Redesigning a nanobody against the ribonuclease VapC

The starting design is a nanobody modelled with all three binding loops against a mostly helical face of VapC from Roseitalea porphyridii. Residues are numbered sequentially along each chain, not by an antibody scheme.

Target: MIVIDASVFNKLFLQEPDRELAVALFDTALRDQTPLLAPDLIVHEALAVALHYEVPSHVVFDLLEPFTDAGMRLLRPTRAVAGRAFAMAQGEGRPSLQDCIYHAVALVEGGTFVTADERHVRKTAHHGSVALLREWNGTAG

Starting binder: EVQLVESGGGLVQTGDSLRLSCAASGSYLYLAPMAWFRQAPGKQRELVARVLLIGSEDYADFAKVRFTISRDTAKQTVYLQMSSLRPEDTAVYYCAVRSEGRTYWGQGTQVTVSS

Backbone model:
């Protein structure tokens, strides 16, 4: 299973570096029925970015809908996830709590957090269950 | 506003092939789910094939072997290649696109397969 964040999701509607890698990740997950997960925070973060770039809000939901219809889970906070994220944010490198929540979902659910945020990966790789988007398809597969 | 323009239907014989096309107009449709449905007289409309992203395709059981959906994202166009056509494939074929929490439908194109 794969946990993704807004840095990966937003490449579907923005012209950013590595966009084709994000498209391939989502496309492969649908084809192979690989479980996708994210904290429901991803919706608010994607909407904030869409607002900034003057992208209509329906684009965020239109892109999410095929995945949620195929079984993608948008998770409410749990004590287990929040606790794991809080402990990680207190640790080495002081990664942001918001990024640690995504990573903690992967640790608790037994998956991999795939992100475009190099800073988070650098700070937290020793916890495992995290990979950089540009390195995902070439090495994890 | 979303508009769909279908083409490629017609009268053919058993064993023939046809290619249906559906061009969608509107913003941000290049990744929108697009599908072909069909409806025979007196029957319910049924899914034939659906494309979600570039390589993500879903087919009804009757279509898996004989039909192929494909997408040209640059033109926002979806195709249905139908081969080995049978009389039971006779139906109006509808294009659909999912956008803005809604499904938009084309007017349909008739496919008639004679024995």
């Amino acid at each position: 299973m794969i946990v993704i964040d807004a840095s990966v999701f937003n490449k579907l509607f923005l012209q950013e570096p590595d966009r084709e890698l994000a498209v391939a990740l989502f496309d492969t997950a649908l084809r192979d029925q690989t479980p996708l997960l994210a904290p429901d925070l991803i919706v608010h973060e994607a909407l904030a970015v869409a607002l900034h770039y003057e992208v209509p809000s329906h684009v965020v939901f239109d892109l999410l809908e095929p995945f949620t219809d195929a079984g993608m889970r948008l998770l409410r906070p749990t004590r287990a996830v929040a606790g794991r994220a809080f402990a990680m944010a207190q640790g080495e490198g002081r990664p942001s709590l918001q990024d640690c929540i995504y990573h903690a979902v992967a640790l608790v659910e037994g998956g991999t957090f795939v992100t475009a945020d190099e800073r988070h990966v650098r700070k937290t790789a020793h916890h495992g269950s995290v990979a950089l988007l540009r390195e995902w398809n070439g090495t994890a597969g | 506003e979303v508009q769909l323009v279908e083409s490629g239907g017609g009268l053919v014989q058993t064993g023939d092939s046809l290619r249906l096309s559906c061009a969608a107009s509107g913003s941000y449709l290049y990744l929108a789910p697009m599908a072909w449905f069909r409806q025979a007289p007196g029957k319910q409309r049924e899914l034939v094939a659906r494309v979600l992203l570039i390589g993500s395709e879903d087919y009804a059981d009757f279509a898996k072997v004989r039909f192929t959906i494909s997408r040209d994202t640059a033109k926002q166009t979806v195709y249905l290649q139908m081969s080995s056509l049978r009389p039971e494939d006779t139906a109006v074929y509808y294009c659909a696109v999912r956008s803005e929490g809604r499904t938009y439908w084309g007017q349909g194109t008739q496919v008639t397969v004679s024995s």

In the binder's CDR1, Y28 rests on target V55, P56 and V59, and L31 on target L63. In CDR2, L52 and L53 lie against target P66 and F67, while G55 and S56 hydrogen-bond to target R31 and D27, respectively. CDR3 meets target H58, D62 and E65.

All structures and outcomes here are computed, and none has been confirmed by experiment. Each trial makes one or more replacements in the binder and is compared with the parent, the best design up to that point.

Does S56T reduce predicted binding? Binder S56 hydrogen-bonds to target D27 through both backbone and side chain. No, it increases it, and T56 is carried forward. Both bonds remain, so the contacts do not explain the gain. Threonine keeps the hydroxyl that suits an aspartate, and its added methyl may steady the loop.

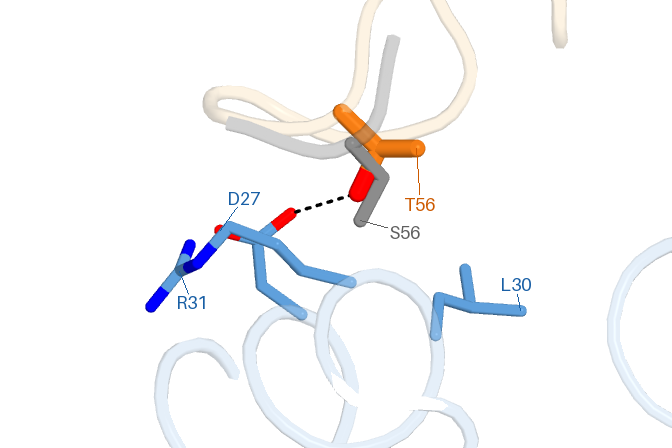
S56T beside target D27, L30 and R31, with the old side chain gray, the new one orange and target residues blue. The close-ups each come from a single predicted structure, whose polar contacts are dashed; a bond that most other predictions lack is treated as absent in the text.

Is T56I+G101W predicted to improve on the parent? Binder T56 bonds to target D27, and G101 only grazes target D62. No, it is a large step backward, and no reliable complex emerges. Isoleucine has no hydroxyl for D27, and tryptophan adds bulk where there was no side chain. Either could be responsible.

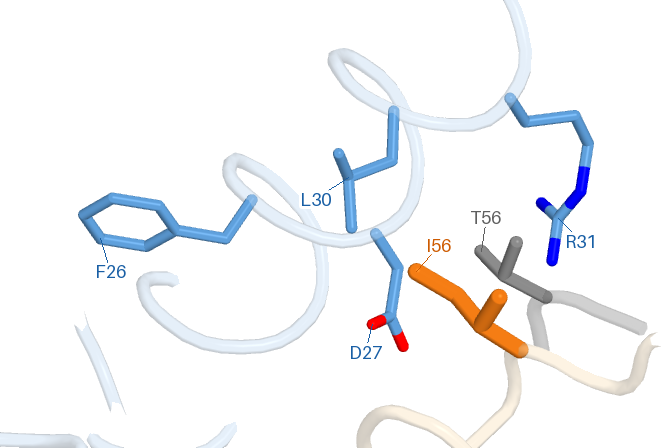
T56I with target F26, D27, L30 and R31.

Would S99Y hurt how the binder sticks? Binder S99 hydrogen-bonds to target D62. Yes, it is predicted to hurt. Y99 instead bonds to and packs against target H58, and the contact with target V23 passes from binder I54 to L53. The long ring probably carries its hydroxyl past D62, and H58 seems a poor substitute.

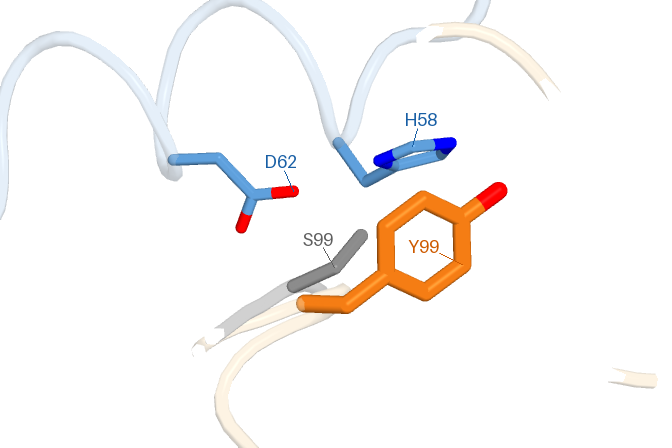
S99Y with target H58 and D62.

Does L31F weaken or strengthen binding? In the parent, binder L31 sits against target L12 and L63. It weakens predicted binding. F31 keeps both partners and adds target V23, but binder L52 loses its packing on target L30, and R98 its packing on target E65. The ring may shift the binder enough to cost more elsewhere than it gains locally.

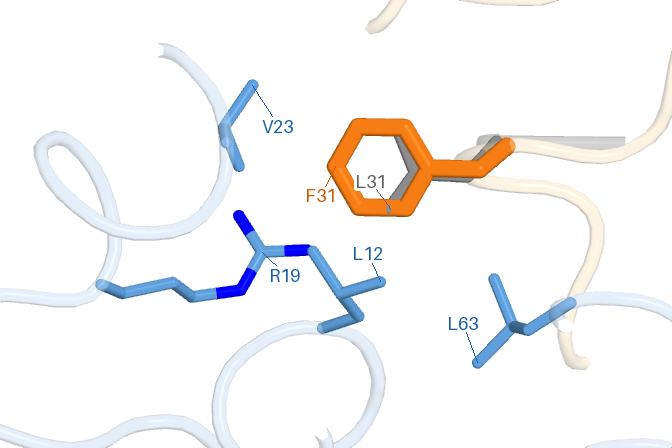
L31F with target L12, R19, V23 and L63.

What does Y30F+S99F do to binding? Binder Y30 brushes target L12, F13 and R19, and S99 bonds to target D62. It severely impairs predicted binding, leaving the binder's position uncertain. Each replacement removes a hydroxyl. The one at 99 has a clear partner and is the likelier loss, but this trial cannot separate them.

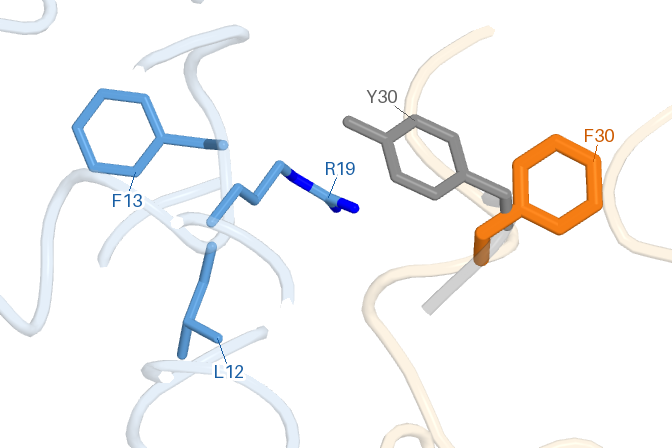
Y30F, with the variant laid onto the earlier design's pose, near target L12, F13 and R19.

Does I54W reduce binding? Binder I54 packs against target V23. Yes, predicted binding falls sharply, and the modelled complex is no longer trustworthy. The target is hydrophobic here, but tryptophan's broad double ring is probably too large for the space beside the helix.

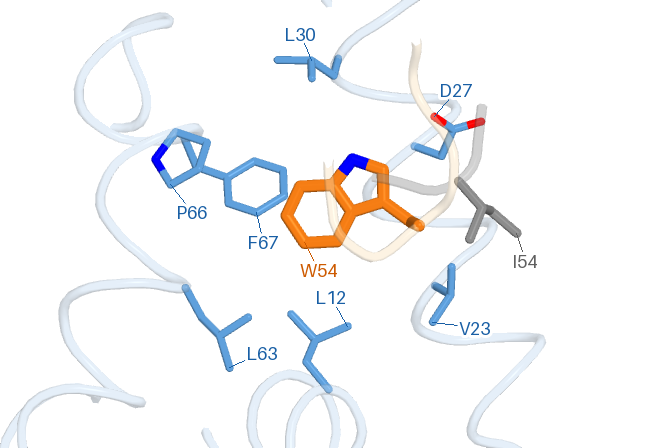
I54W among target L12, V23, D27, L30, L63, P66 and F67.

Is R98M an improvement on the parent? Binder R98 lies along target E65 and forms a salt bridge with it. No, it is predicted to be far worse, with no dependable binding arrangement. Methionine is long and flexible like arginine but uncharged, which suggests that the charge pair is an important anchor.

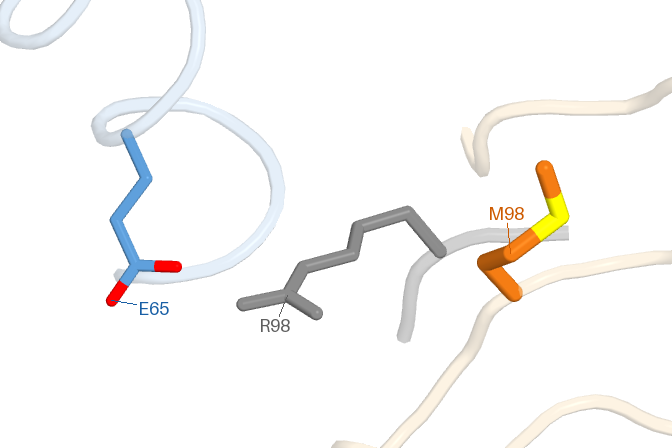
R98M with target E65.

Would L31F+T56L hurt binding? Binder L31 touches target L12 and L63, and T56 bonds to target D27. Yes, it is predicted to hurt badly, and the binder finds no convincing placement. L31F alone did less harm, so T56L appears to add damage, at least in this pairing. Leucine, like isoleucine, offers the aspartate no polar group.

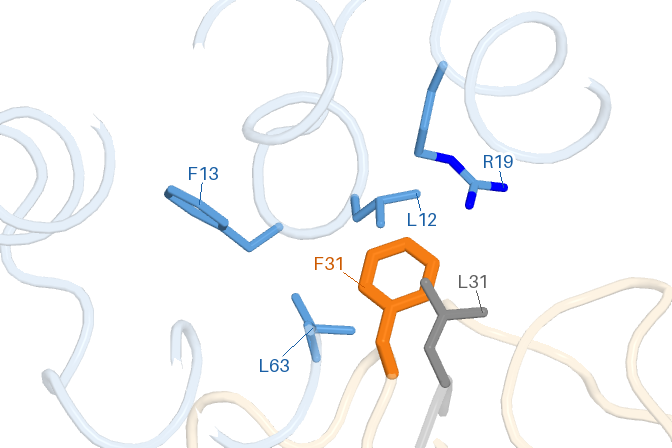
L31F with target L12, F13, R19 and L63.

Does Y28M+L31Y weaken or strengthen binding? Binder Y28 covers target V55, P56 and V59, while L31 meets target L12 and L63. It greatly weakens predicted binding, and the resulting structure is too uncertain to read for contacts. Removing the flat ring at 28 or placing a hydroxyl among leucines at 31 could each be costly, and neither is tested alone.

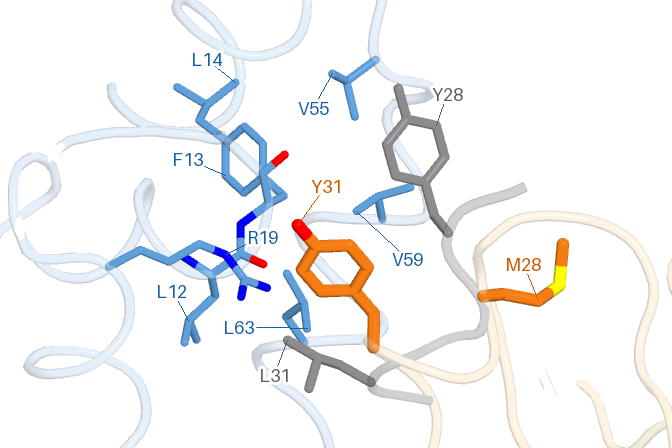
Y28M+L31Y, with the variant laid onto the earlier design's pose, near target L12, F13, V55, V59 and L63.

What does D58S do to binding? Binder D58, in CDR2, has no lasting contact with the target. It improves predicted binding, and S58 joins T56 in the parent. Serine makes no lasting contact either, so any explanation is indirect. Removing a negative charge may help against a face bearing several acidic residues, or it may alter the loop's preferred shape.

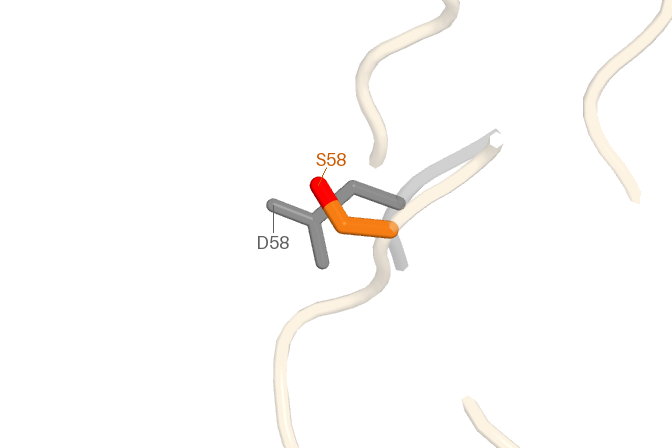
D58S, with no target residue close enough to be drawn.

Does E100D reduce binding? Binder E100 packs against target H58, and its backbone bonds to target D62. Yes, it reduces predicted binding. D100 keeps both contacts, but binder T56 loses a bond to the backbone of target D27, and R98 its packing on target E65. The shorter side chain holds its charge closer to the backbone, perhaps unsettling the fit near the acidic D62.

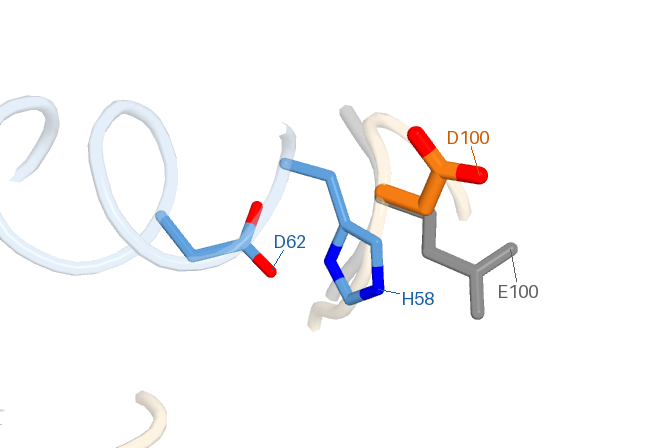
E100D with target H58 and D62.

Is S99Y an improvement now that the parent carries S58? Binder S99 still bonds to target D62. No, it is again a predicted step backward. Y99 turns to target H58 as before, while binder Y28, L31 and L53 lose their packing on target V55, L12 and F26, respectively. The repeat supports the idea that position 99 needs to reach D62.

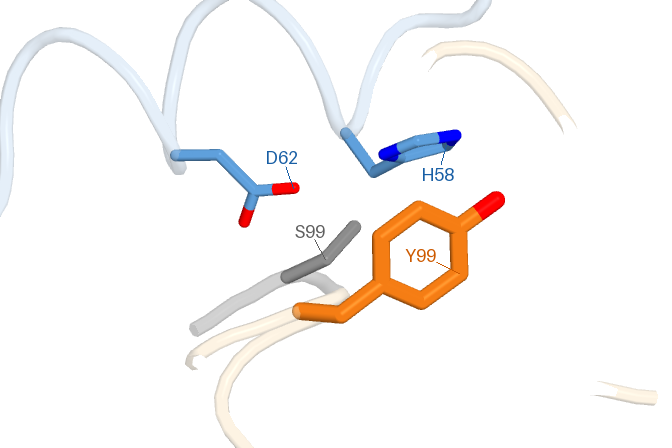
S99Y with target H58 and D62.

Would L53V+I54V hurt binding? In the parent, binder L53 lies against target F26, D27, L30 and F67, and I54 against target V23 and D27. No, it is predicted to help a great deal, and both valines are carried forward. V53 now meets target L63, while V54 nestles among target L12, V23, F26, D27 and F67. Binder L31 moves from target L12 to F13, and binder G55 and T56 each give up a hydrogen bond to target D27. Smaller side chains seem to let the loop reseat with V54 in the hydrophobic patch, although neither replacement can be credited alone.

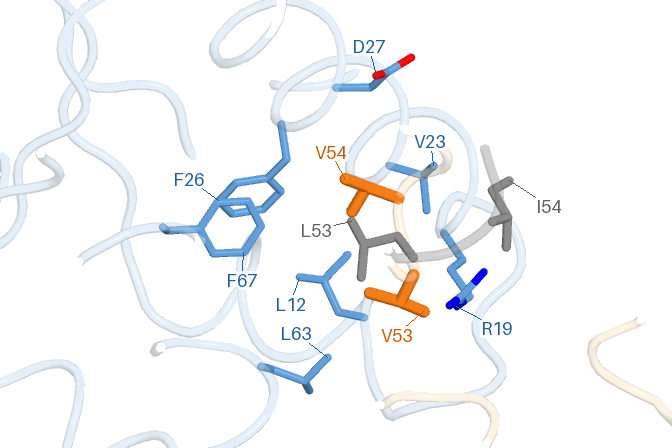
L53V+I54V, with the old binder laid onto the new pose, near target L12, V23, F26, D27, L63 and F67.

Does T56N weaken or strengthen binding? Binder T56 retains backbone and side-chain bonds to target D27 and now packs against target L30. It weakens predicted binding. N56 keeps a side-chain bond and the L30 contact but loses the backbone bond. Polarity alone seems insufficient, and a short hydroxyl side chain probably holds the loop at a better distance.

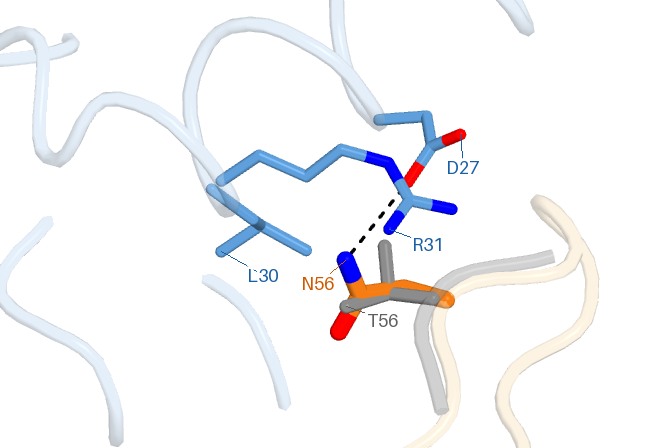
T56N with target D27, L30 and R31.

What does S99T do to binding? The hydroxyl of binder S99 bonds to target D62. It has no clear predicted effect, and the parent keeps serine. T99 makes the same bond, apparently because its hydroxyl has the same reach, and the extra methyl finds no new partner.

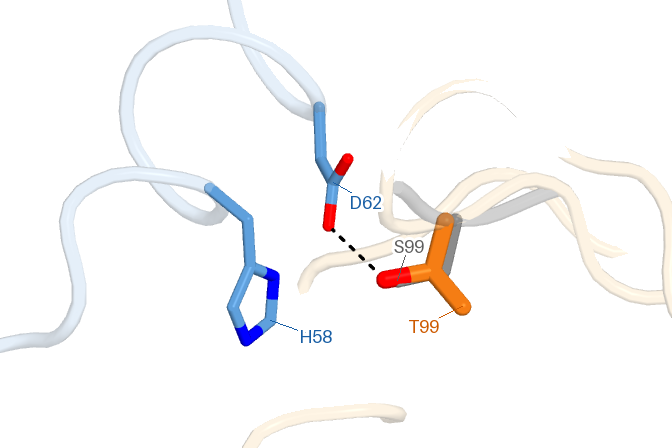
S99T with target H58 and D62.

Does L31W+E100H reduce binding? Binder L31 now rests on target F13, and E100 contacts target H58 and D62. No, predicted binding holds about level, and the parent stays unchanged. W31 bonds to the backbone of target L12 and packs against target F13, V59 and L63, while H100 keeps the contacts of E100. Binder V53 loses target L63, and V54 loses target F26. Gains in CDR1 may be offset in CDR2, but the two replacements could also be masking each other.

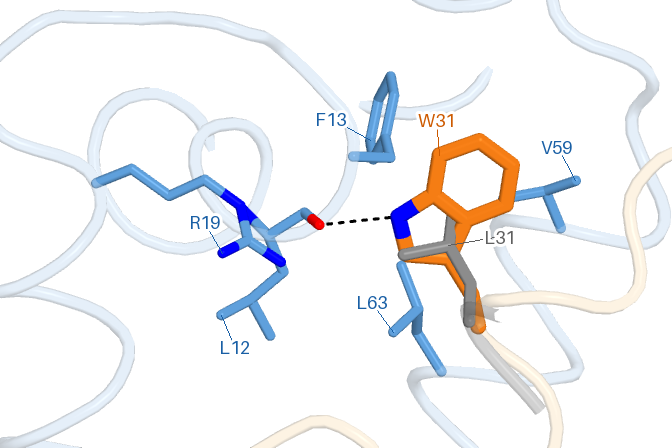
L31W with target L12, F13, R19, V59 and L63.

The best design overall carries L53V+I54V+S56T+D58S. It is predicted to bind far better than the start, with a confidently modelled interface.

Final binder: EVQLVESGGGLVQTGDSLRLSCAASGSYLYLAPMAWFRQAPGKQRELVARVLVVGTESYADFAKVRFTISRDTAKQTVYLQMSSLRPEDTAVYYCAVRSEGRTYWGQGTQVTVSS

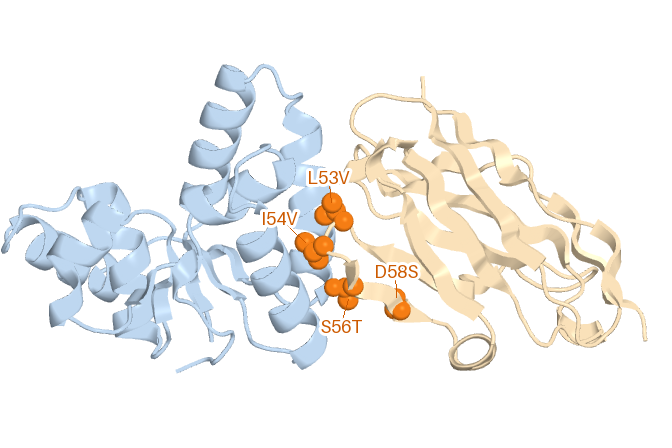
The whole final complex, with the target pale blue, the binder pale orange and the side chains that differ from the start as orange spheres.

Against this target, the predictions favor compact hydrophobic residues flanked by well-placed polar ones. Valines at binder 53 and 54 suit the patch formed by target L12, V23, F26, L63 and F67. Binder 56 does best as threonine facing target D27, binder 98 as arginine facing target E65, and binder 99 as serine or threonine facing target D62. Away from the contacts, serine is preferred to aspartate at binder 58. Binder Y28 stays over target V55, P56 and V59, though its role is never isolated.

The predictions argue against tryptophan at binder 54, aromatic rings at 99, an uncharged methionine at 98, aspartate at 100 and, at 56, asparagine or probably any purely hydrophobic side chain. Larger rings at binder 31 bring no predicted gain in any variant tried, even when they touch more of the target.